The target is a YCII-related domain-containing protein from Actinomycetes, and the sequence used here may be a single domain of it. Its binding site is a mostly helical surface that mixes nonpolar side chains with serines and charged residues.

Target sequence: MAYFAVRYTYSDDTAELDRVRPSHREFLASLTAGPLVASGPFVGAARPSALLLLRAGSGDEVTSALDADPFWAAGLIGERLVEEWNPIIGVFADN

Starting design, an 88-residue minibinder: DIYLEEIKKALEKRDIYGTISALFKYILKKEEKDKAEISAKYVQFYFVKGRESEEARKKALEKLRELGLSEWVIKKIKEIYEEWKKLN

Predicted complex (target, then binder):
């Protein structure tokens, strides 16, 4: 098991983002029963974007879990970057 | 059809999230866009929480039916879960 930091950068289709956002948020809420540790938008970012923190066995498991996000399925995420993250200091650092 | 093959591959790999995601793509193809988008959370609950609780599984199906998914799609969701269960 490892932590993964995922950065979403959204498309500029704000009408579709607004339409789909409730389903996206409910999906992510449901994913907290699984690998999703936390999710939230970056404040003041140059481009609308969010951080998702997951705990999973591999990066492939992370992408498999997130492929059912209605935002992803609707093509509303322009960039989805997945990186393994090792929190060696802080509240997550108990290894 | 191509989505059904994707589902089979995820099942063979014992990848529950890959199975859910492939099934969700199948639902997107078969159902109205808005219904399919809402269904994502209930399909996830059906497989993940539904592994641990038959009651959770039944409740997720009730929600999918209330949403108005076709019985054909409901049947496919149940069939894929039974295949998952046999393999795991």
């Amino acid at each position: 098991m490892a932590y993964f930091a995922v950065r979403y950068t959204y498309s500029d289709d704000t009408a579709e983002l607004d339409r789909v956002r409730p389903s996206h948020r409910e999906f992510l809420a449901s994913l907290t029963a699984g690998p999703l540790v936390a999710s939230g938008p970056f404040v003041g970012a140059a481009r609308p974007s969010a951080l998702l923190l997951l705990r999973a066995g591999s990066g492939d498991e992370v992408t498999s879990a997130l492929d059912a996000d209605p935002f992803w399925a609707a093509g509303l995420i322009g960039e989805r970057l997945v990186e393994e993250w090792n929190p060696i200091i802080g509240v997550f650092a108990d290894n | 059809d191509i989505y059904l093959e994707e589902i089979k591959k995820a099942l063979e790999k014992r990848d529950i999230y890959g199975t859910i995601s492939a099934l969700f793509k199948y639902i997107l193809k078969k159902e109205e866009k808005d219904k399919a988008e809402i269904s994502a959370k209930y399909v996830q609950f059906y497989f993940v929480k539904g592994r641990e609780s038959e009651e959770a599984r039944k409740k997720a199906l009730e929600k999918l039916r209330e949403l108005g998914l076709s019985e054909w799609v409901i049947k496919k969701i149940k069939e894929i879960y039974e295949e998952w269960k046999k393999l795991n």

The site draws on two stretches of the target, E16 to P35 and E61 to A74. The binder meets them with its second and third helices and a loop residue, D15. All structures and effects on binding described here are computed rather than measured, and may be mistaken.

The first step is F24M, in the binder's second helix, where F24 rests against target A68 and A73. Introduced into the binder, F24M gives a predicted affinity that is compromised. The variant cannot be placed on the target with confidence, and F24 stays. A flat, rigid ring probably covers these small alanines better than a flexible methionine does.

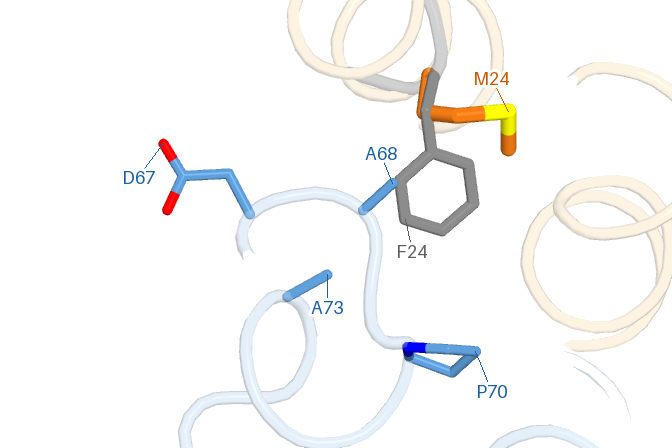
F24M laid onto the earlier design's pose, with the old side chain in gray, the new one in orange and target D67, A68, P70 and A73 in blue. In every panel, a dashed line is a polar contact in that particular model; the text goes by what most predictions agree on, which may be fewer bonds.

The next step pairs D15N with I38K. Binder D15 hydrogen-bonds to target S64, while I38, in the third helix, only grazes target S23. Applied to this binder, the pair is predicted to be beneficial for binding, and both substitutions are carried forward. N15 keeps the bond to S64 and K38 remains at the fringe of S23, so the contacts do not explain the gain. Both changes make the binder less negative, which may suit an acidic target, but neither can be credited alone.

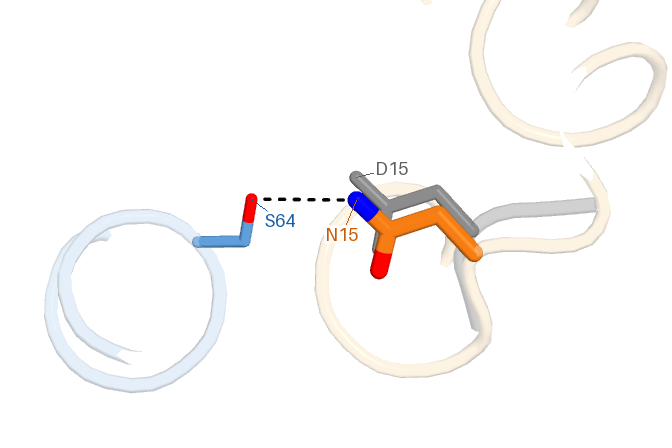
The binder's D15N substitution beside target S64.

Y17W and F45S are then made together. Y17, in the binder's second helix, lies against target L31, P35, S64 and A65, and F45, in the third, lies against target S30. Compared with the best design so far, predicted binding is far weaker. No reliable arrangement of the complex emerges, and neither change is kept. Tryptophan may be too large for the space that tyrosine fills, or serine too small to replace the ring, and this step cannot separate the two.

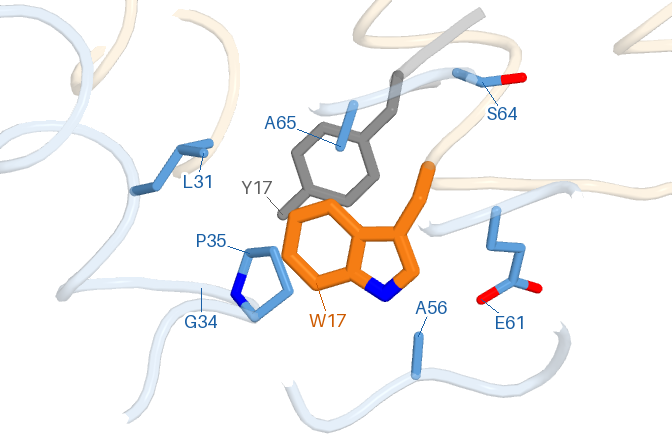
Y17W among target L31, G34, P35, E61, S64 and A65.

K41F changes a lysine in the binder's third helix that lies along target E26. The substitution greatly weakens predicted binding. The model finds no dependable fit, and K41 is retained. Lysine offers both a hydrocarbon stem for packing and a positive tip, so it is likely a better neighbor for an acidic side chain than an aromatic ring is.

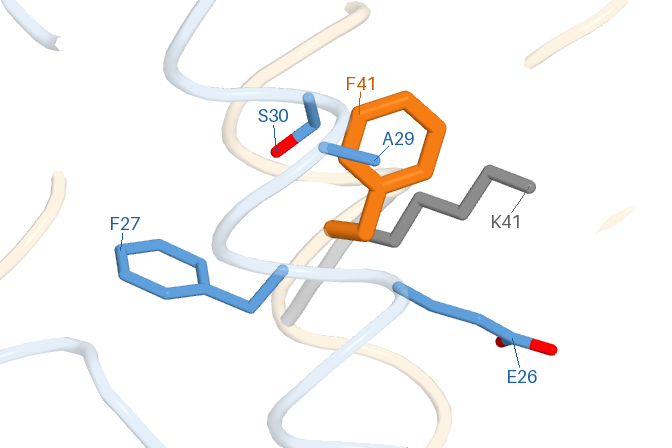
K41F overlaid on the earlier design's pose, near target E26, F27, A29 and S30.

One turn along the same helix, Q44L replaces a glutamine that leans on target S30. For the interaction with the target, Q44L is computed to be highly unfavorable. The binder's position becomes uncertain, and Q44 stays. Leucine is branched and its side chain cannot form hydrogen bonds, so it may fit poorly beside the serine hydroxyl.

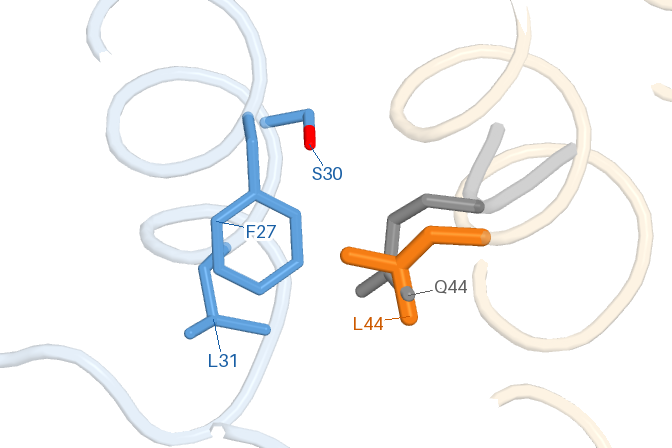
Q44L with target F27, S30 and L31.

E37P also falls in the third helix, where binder E37 forms a salt bridge with target R19 and touches target P70. The modelled grip of the E37P variant loosens sharply. It has no trustworthy bound structure and is set aside. Proline removes the charge that pairs with R19, and it probably also distorts the helix, because it lacks a backbone amide hydrogen.

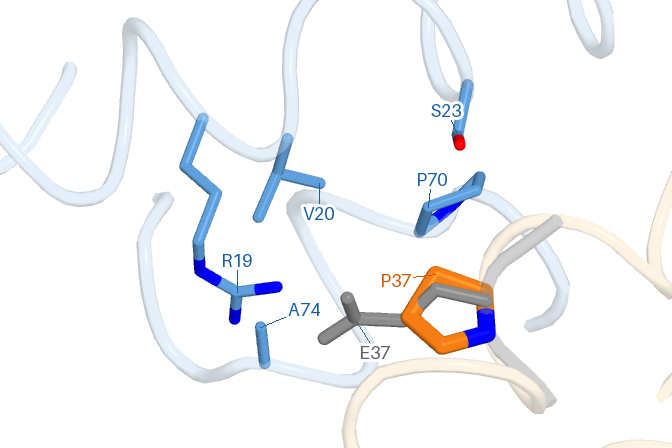
E37P with target R19, V20, S23, P70 and A74.

F45D puts an aspartate in place of the binder ring that rests on target S30. Introduced into the binder, F45D gives an improved predicted affinity, and it joins the best design so far. D45 now hydrogen-bonds to S30. Its neighbor on the binder, Q44, trades simple packing against S30 for a hydrogen bond, and also lies against target F27 and bonds to that residue's backbone. The likely lesson is that this serine is better served by hydrogen-bonding partners than by a nonpolar cover, and the smaller side chain may also give Q44 room to settle.

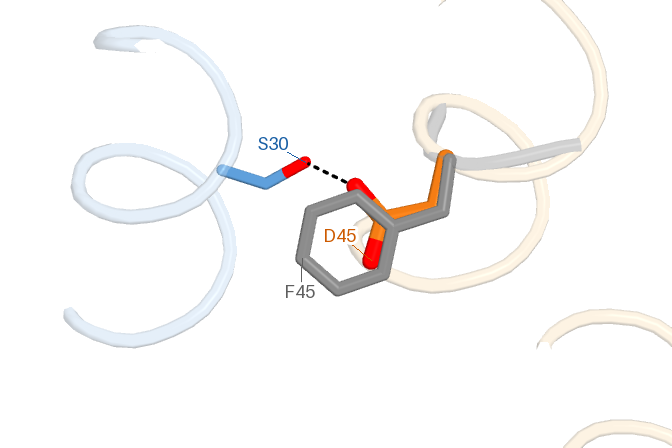
F45D next to target S30.

Y42R and Q44E come as a pair. Binder Y42 only brushes target E26, whereas Q44 bonds to target S30 and the F27 backbone and sits against target F27 and L31. Applied to this binder, the pair is predicted to be very detrimental to binding. The complex is not modelled with confidence, and both changes are dropped. Glutamate has nearly the shape of glutamine but, when charged, cannot donate a hydrogen bond to a backbone carbonyl. That could account for the loss, although a contribution from R42 cannot be excluded.

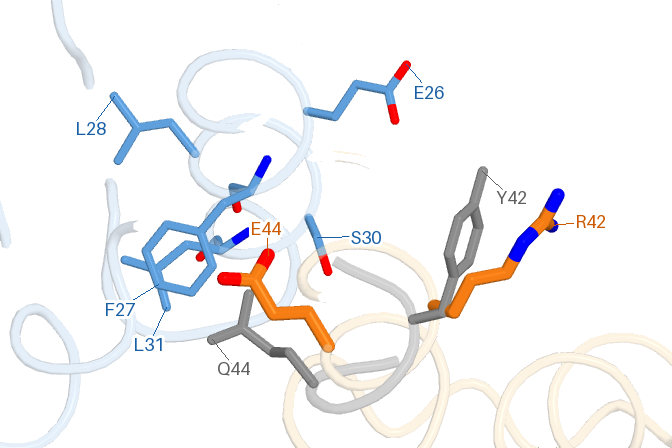
Q44E and Y42R laid onto the earlier design's pose, with target E26, F27, L28, S30 and L31.

W72E sits in the binder's fifth helix, where the tryptophan makes no lasting contact with the target. Set against the best design so far, the variant is predicted to bind more strongly, and W72E is carried forward. E72 makes no steady contact either, so the interface offers no explanation. An indirect effect on the binder's own fold or surface is possible.

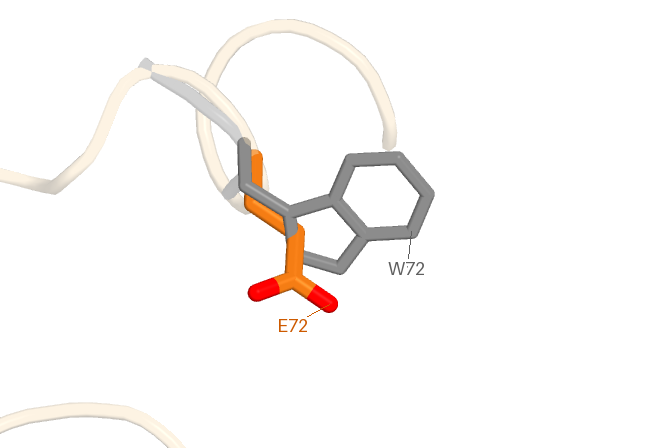
W72E on the binder, with no target residue close enough to be drawn.

K49Y alters a third-helix lysine that only skims target A33. In the prediction, K49Y weakens binding severely. No clear binding position is found, and K49 remains. So light a contact does not explain so large a loss, though the ring may crowd the edge of the site, or the positive charge may matter to this acidic target.

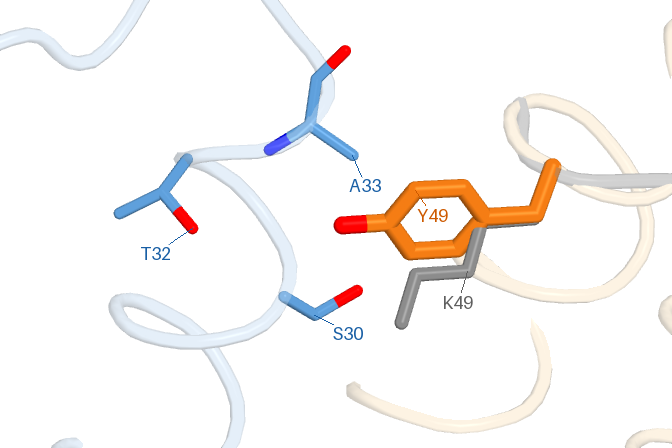
K49Y superimposed on the earlier design's pose, near target S30, T32 and A33.

N15H returns to the binder loop, where asparagine hydrogen-bonds to target S64. For binding to the target, N15H is expected to be strongly unfavorable. The variant's placement is unreliable, and N15 is kept. Histidine can form hydrogen bonds too, but its bulkier ring probably cannot match the geometry with which aspartate and asparagine both reach S64.

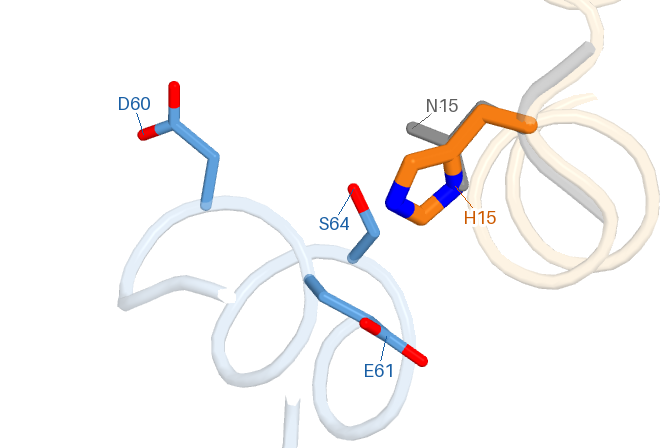
N15H laid onto the earlier design's pose, beside target D60, E61 and S64.

Q44Y replaces the binder glutamine that nestles against target F27 and L31 while bonding to target S30 and the F27 backbone. The predicted grip of this variant loosens greatly. The model settles on no convincing complex, so Q44 stays. Taken with Q44L, this suggests that the position needs a slim side chain ending in an amide, and that extra nonpolar surface is no substitute.

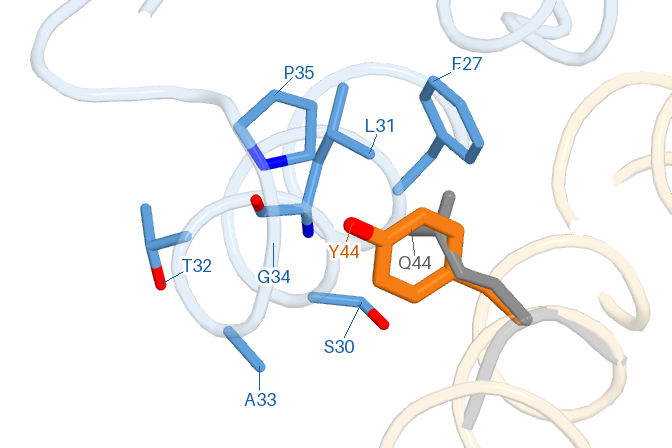
Q44Y overlaid on the earlier design's pose, with target F27 and S30 through P35.

E37V puts a valine where the binder's glutamate pairs with target R19 and touches target V20 and P70. Introduced into the binder, E37V gives a computed affinity that is badly compromised, and it is not kept. V37 still touches P70, and binder K33 gains a contact with target A74, but the salt bridge and the V20 contact are gone. Nonpolar packing alone apparently cannot make up for the charge and reach of glutamate.

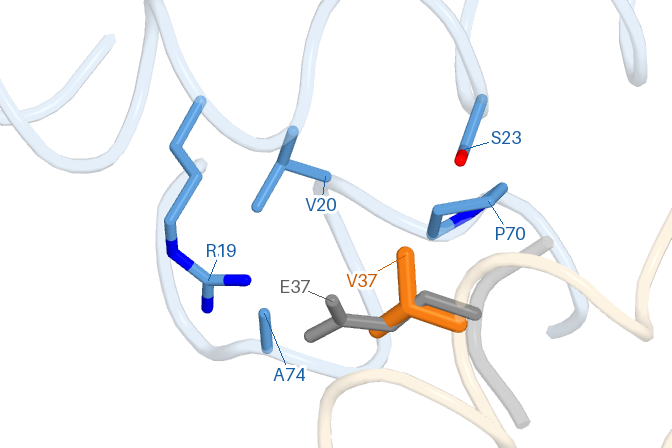
E37V facing target R19, V20, S23, P70 and A74.

E37I and K38D are made together. Binder E37 again starts out paired with target R19 and in contact with V20 and P70, while binder K38 scarcely reaches target S23. Applied to this binder, the two are predicted to be highly detrimental, and neither is retained. I37 lies against target P70 and A74, D38 hydrogen-bonds to S23, and binder K33 touches A74 and no longer sits near the like charge of R19. However, the salt bridge from position 37 is lost, as is the packing of binder S21 on target D67 and of binder Q44 on target L31. The missing salt bridge is a plausible cause, in line with E37V, but the charge reversal at position 38 may add to the loss.

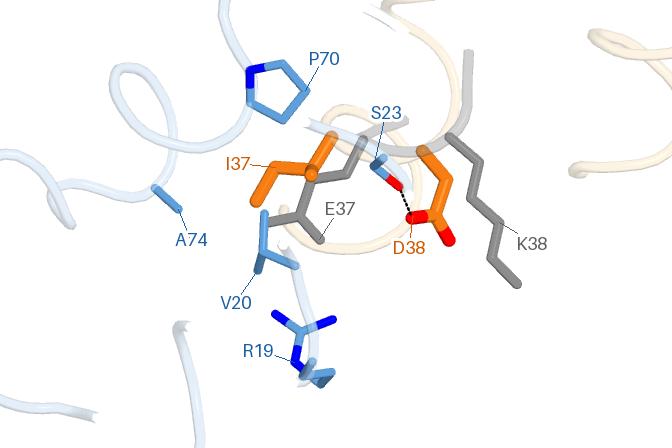
E37I and K38D with target R19, V20, S23, P70 and A74.

Y17N exchanges the binder tyrosine that now spans target L31, P35, E61, S64 and A65. Relative to the best design so far, modelled binding is much weaker. The variant has no well-defined place on the target, and Y17 stays. Asparagine is probably too short and polar to bridge the two stretches of the site as the tyrosine ring does.

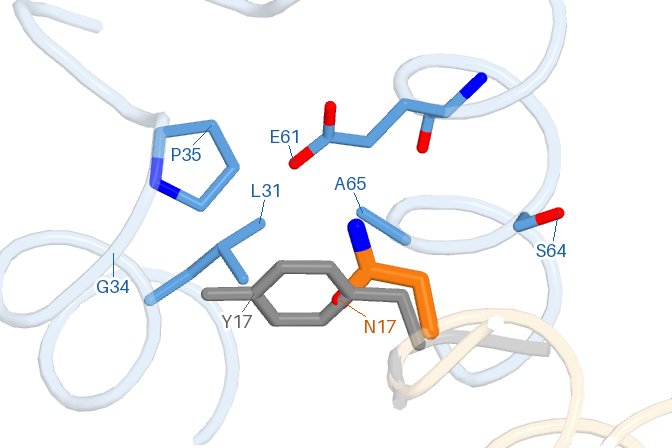
Y17N laid onto the earlier design's pose, among target L31, G34, P35, E61, S64 and A65.

E37W and A40W place tryptophans on neighboring turns of the third helix. Binder E37 holds its salt bridge to target R19 and its contacts with V20 and P70, and binder A40 fits against target F27 and P70. Together, the substitutions weaken predicted binding drastically. No credible complex results, and both are discarded. The lost charge pair and the crowding of a space sized for alanine are both likely causes, and their shares are unknown.

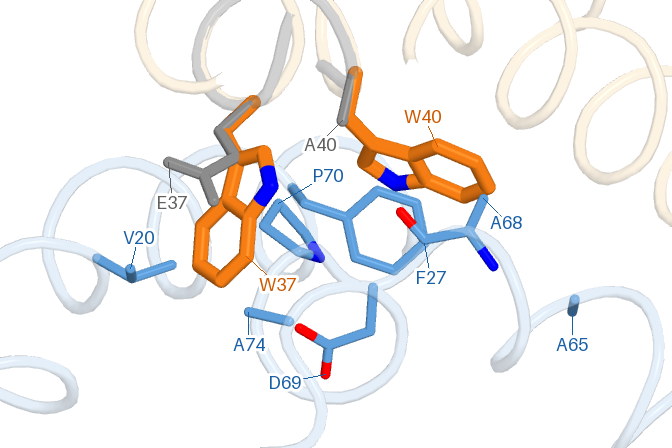
E37W and A40W on the earlier design's pose, with target V20, F27, A65, A68, D69, P70 and A74.

The best design overall carries D15N, I38K, F45D and W72E. It is predicted to bind far better than the starting design, and its interface is modelled with confidence.

Final sequence: DIYLEEIKKALEKRNIYGTISALFKYILKKEEKDKAEKSAKYVQDYFVKGRESEEARKKALEKLRELGLSEEVIKKIKEIYEEWKKLN

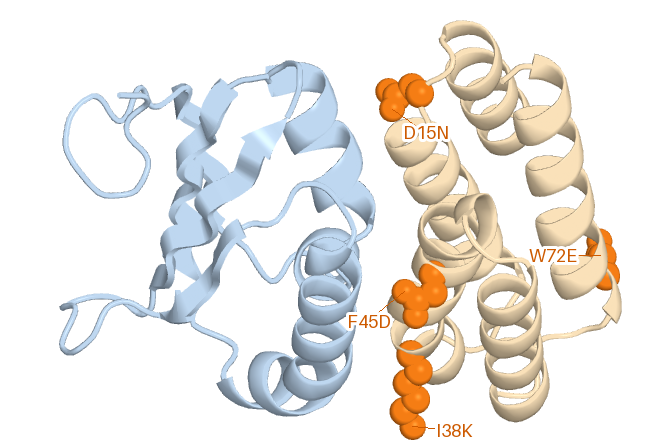
The whole final complex, with the target in pale blue, the binder in pale orange and the side chains that differ from the start as orange spheres.

The predictions favor a binder whose second helix lays well-fitted aromatic rings on the target: tyrosine at position 17, across target L31, P35, E61, S64 and A65, and phenylalanine at 24, over target A68 and A73. Between them, binder S21 bonds to the target backbone at S64 and A68, although no step tests it. In the nearby loop, position 15 does best with a compact hydrogen-bonding residue such as asparagine facing target S64.

Along the third helix, the predictions favor polar side chains matched to their partners. These are glutamate at 37 for target R19, lysine at 41 beside target E26, glutamine at 44 for target S30 and the F27 backbone, and aspartate at 45 for target S30. Binder D34, which is never varied, also pairs with R19, and a small residue at 40 appears to suit the close approach to target F27 and P70. Lysine at 38 and glutamate at 72 belong to the favored design, though no contact explains their value.

The changes to avoid, on these predictions, are nonpolar or aromatic replacements at binder positions 37, 41 and 44, proline within the third helix, loss of the rings at 17 and 24, and new rings at 15 and 49. Even a residue with very little target contact, such as binder K49, can be costly to replace.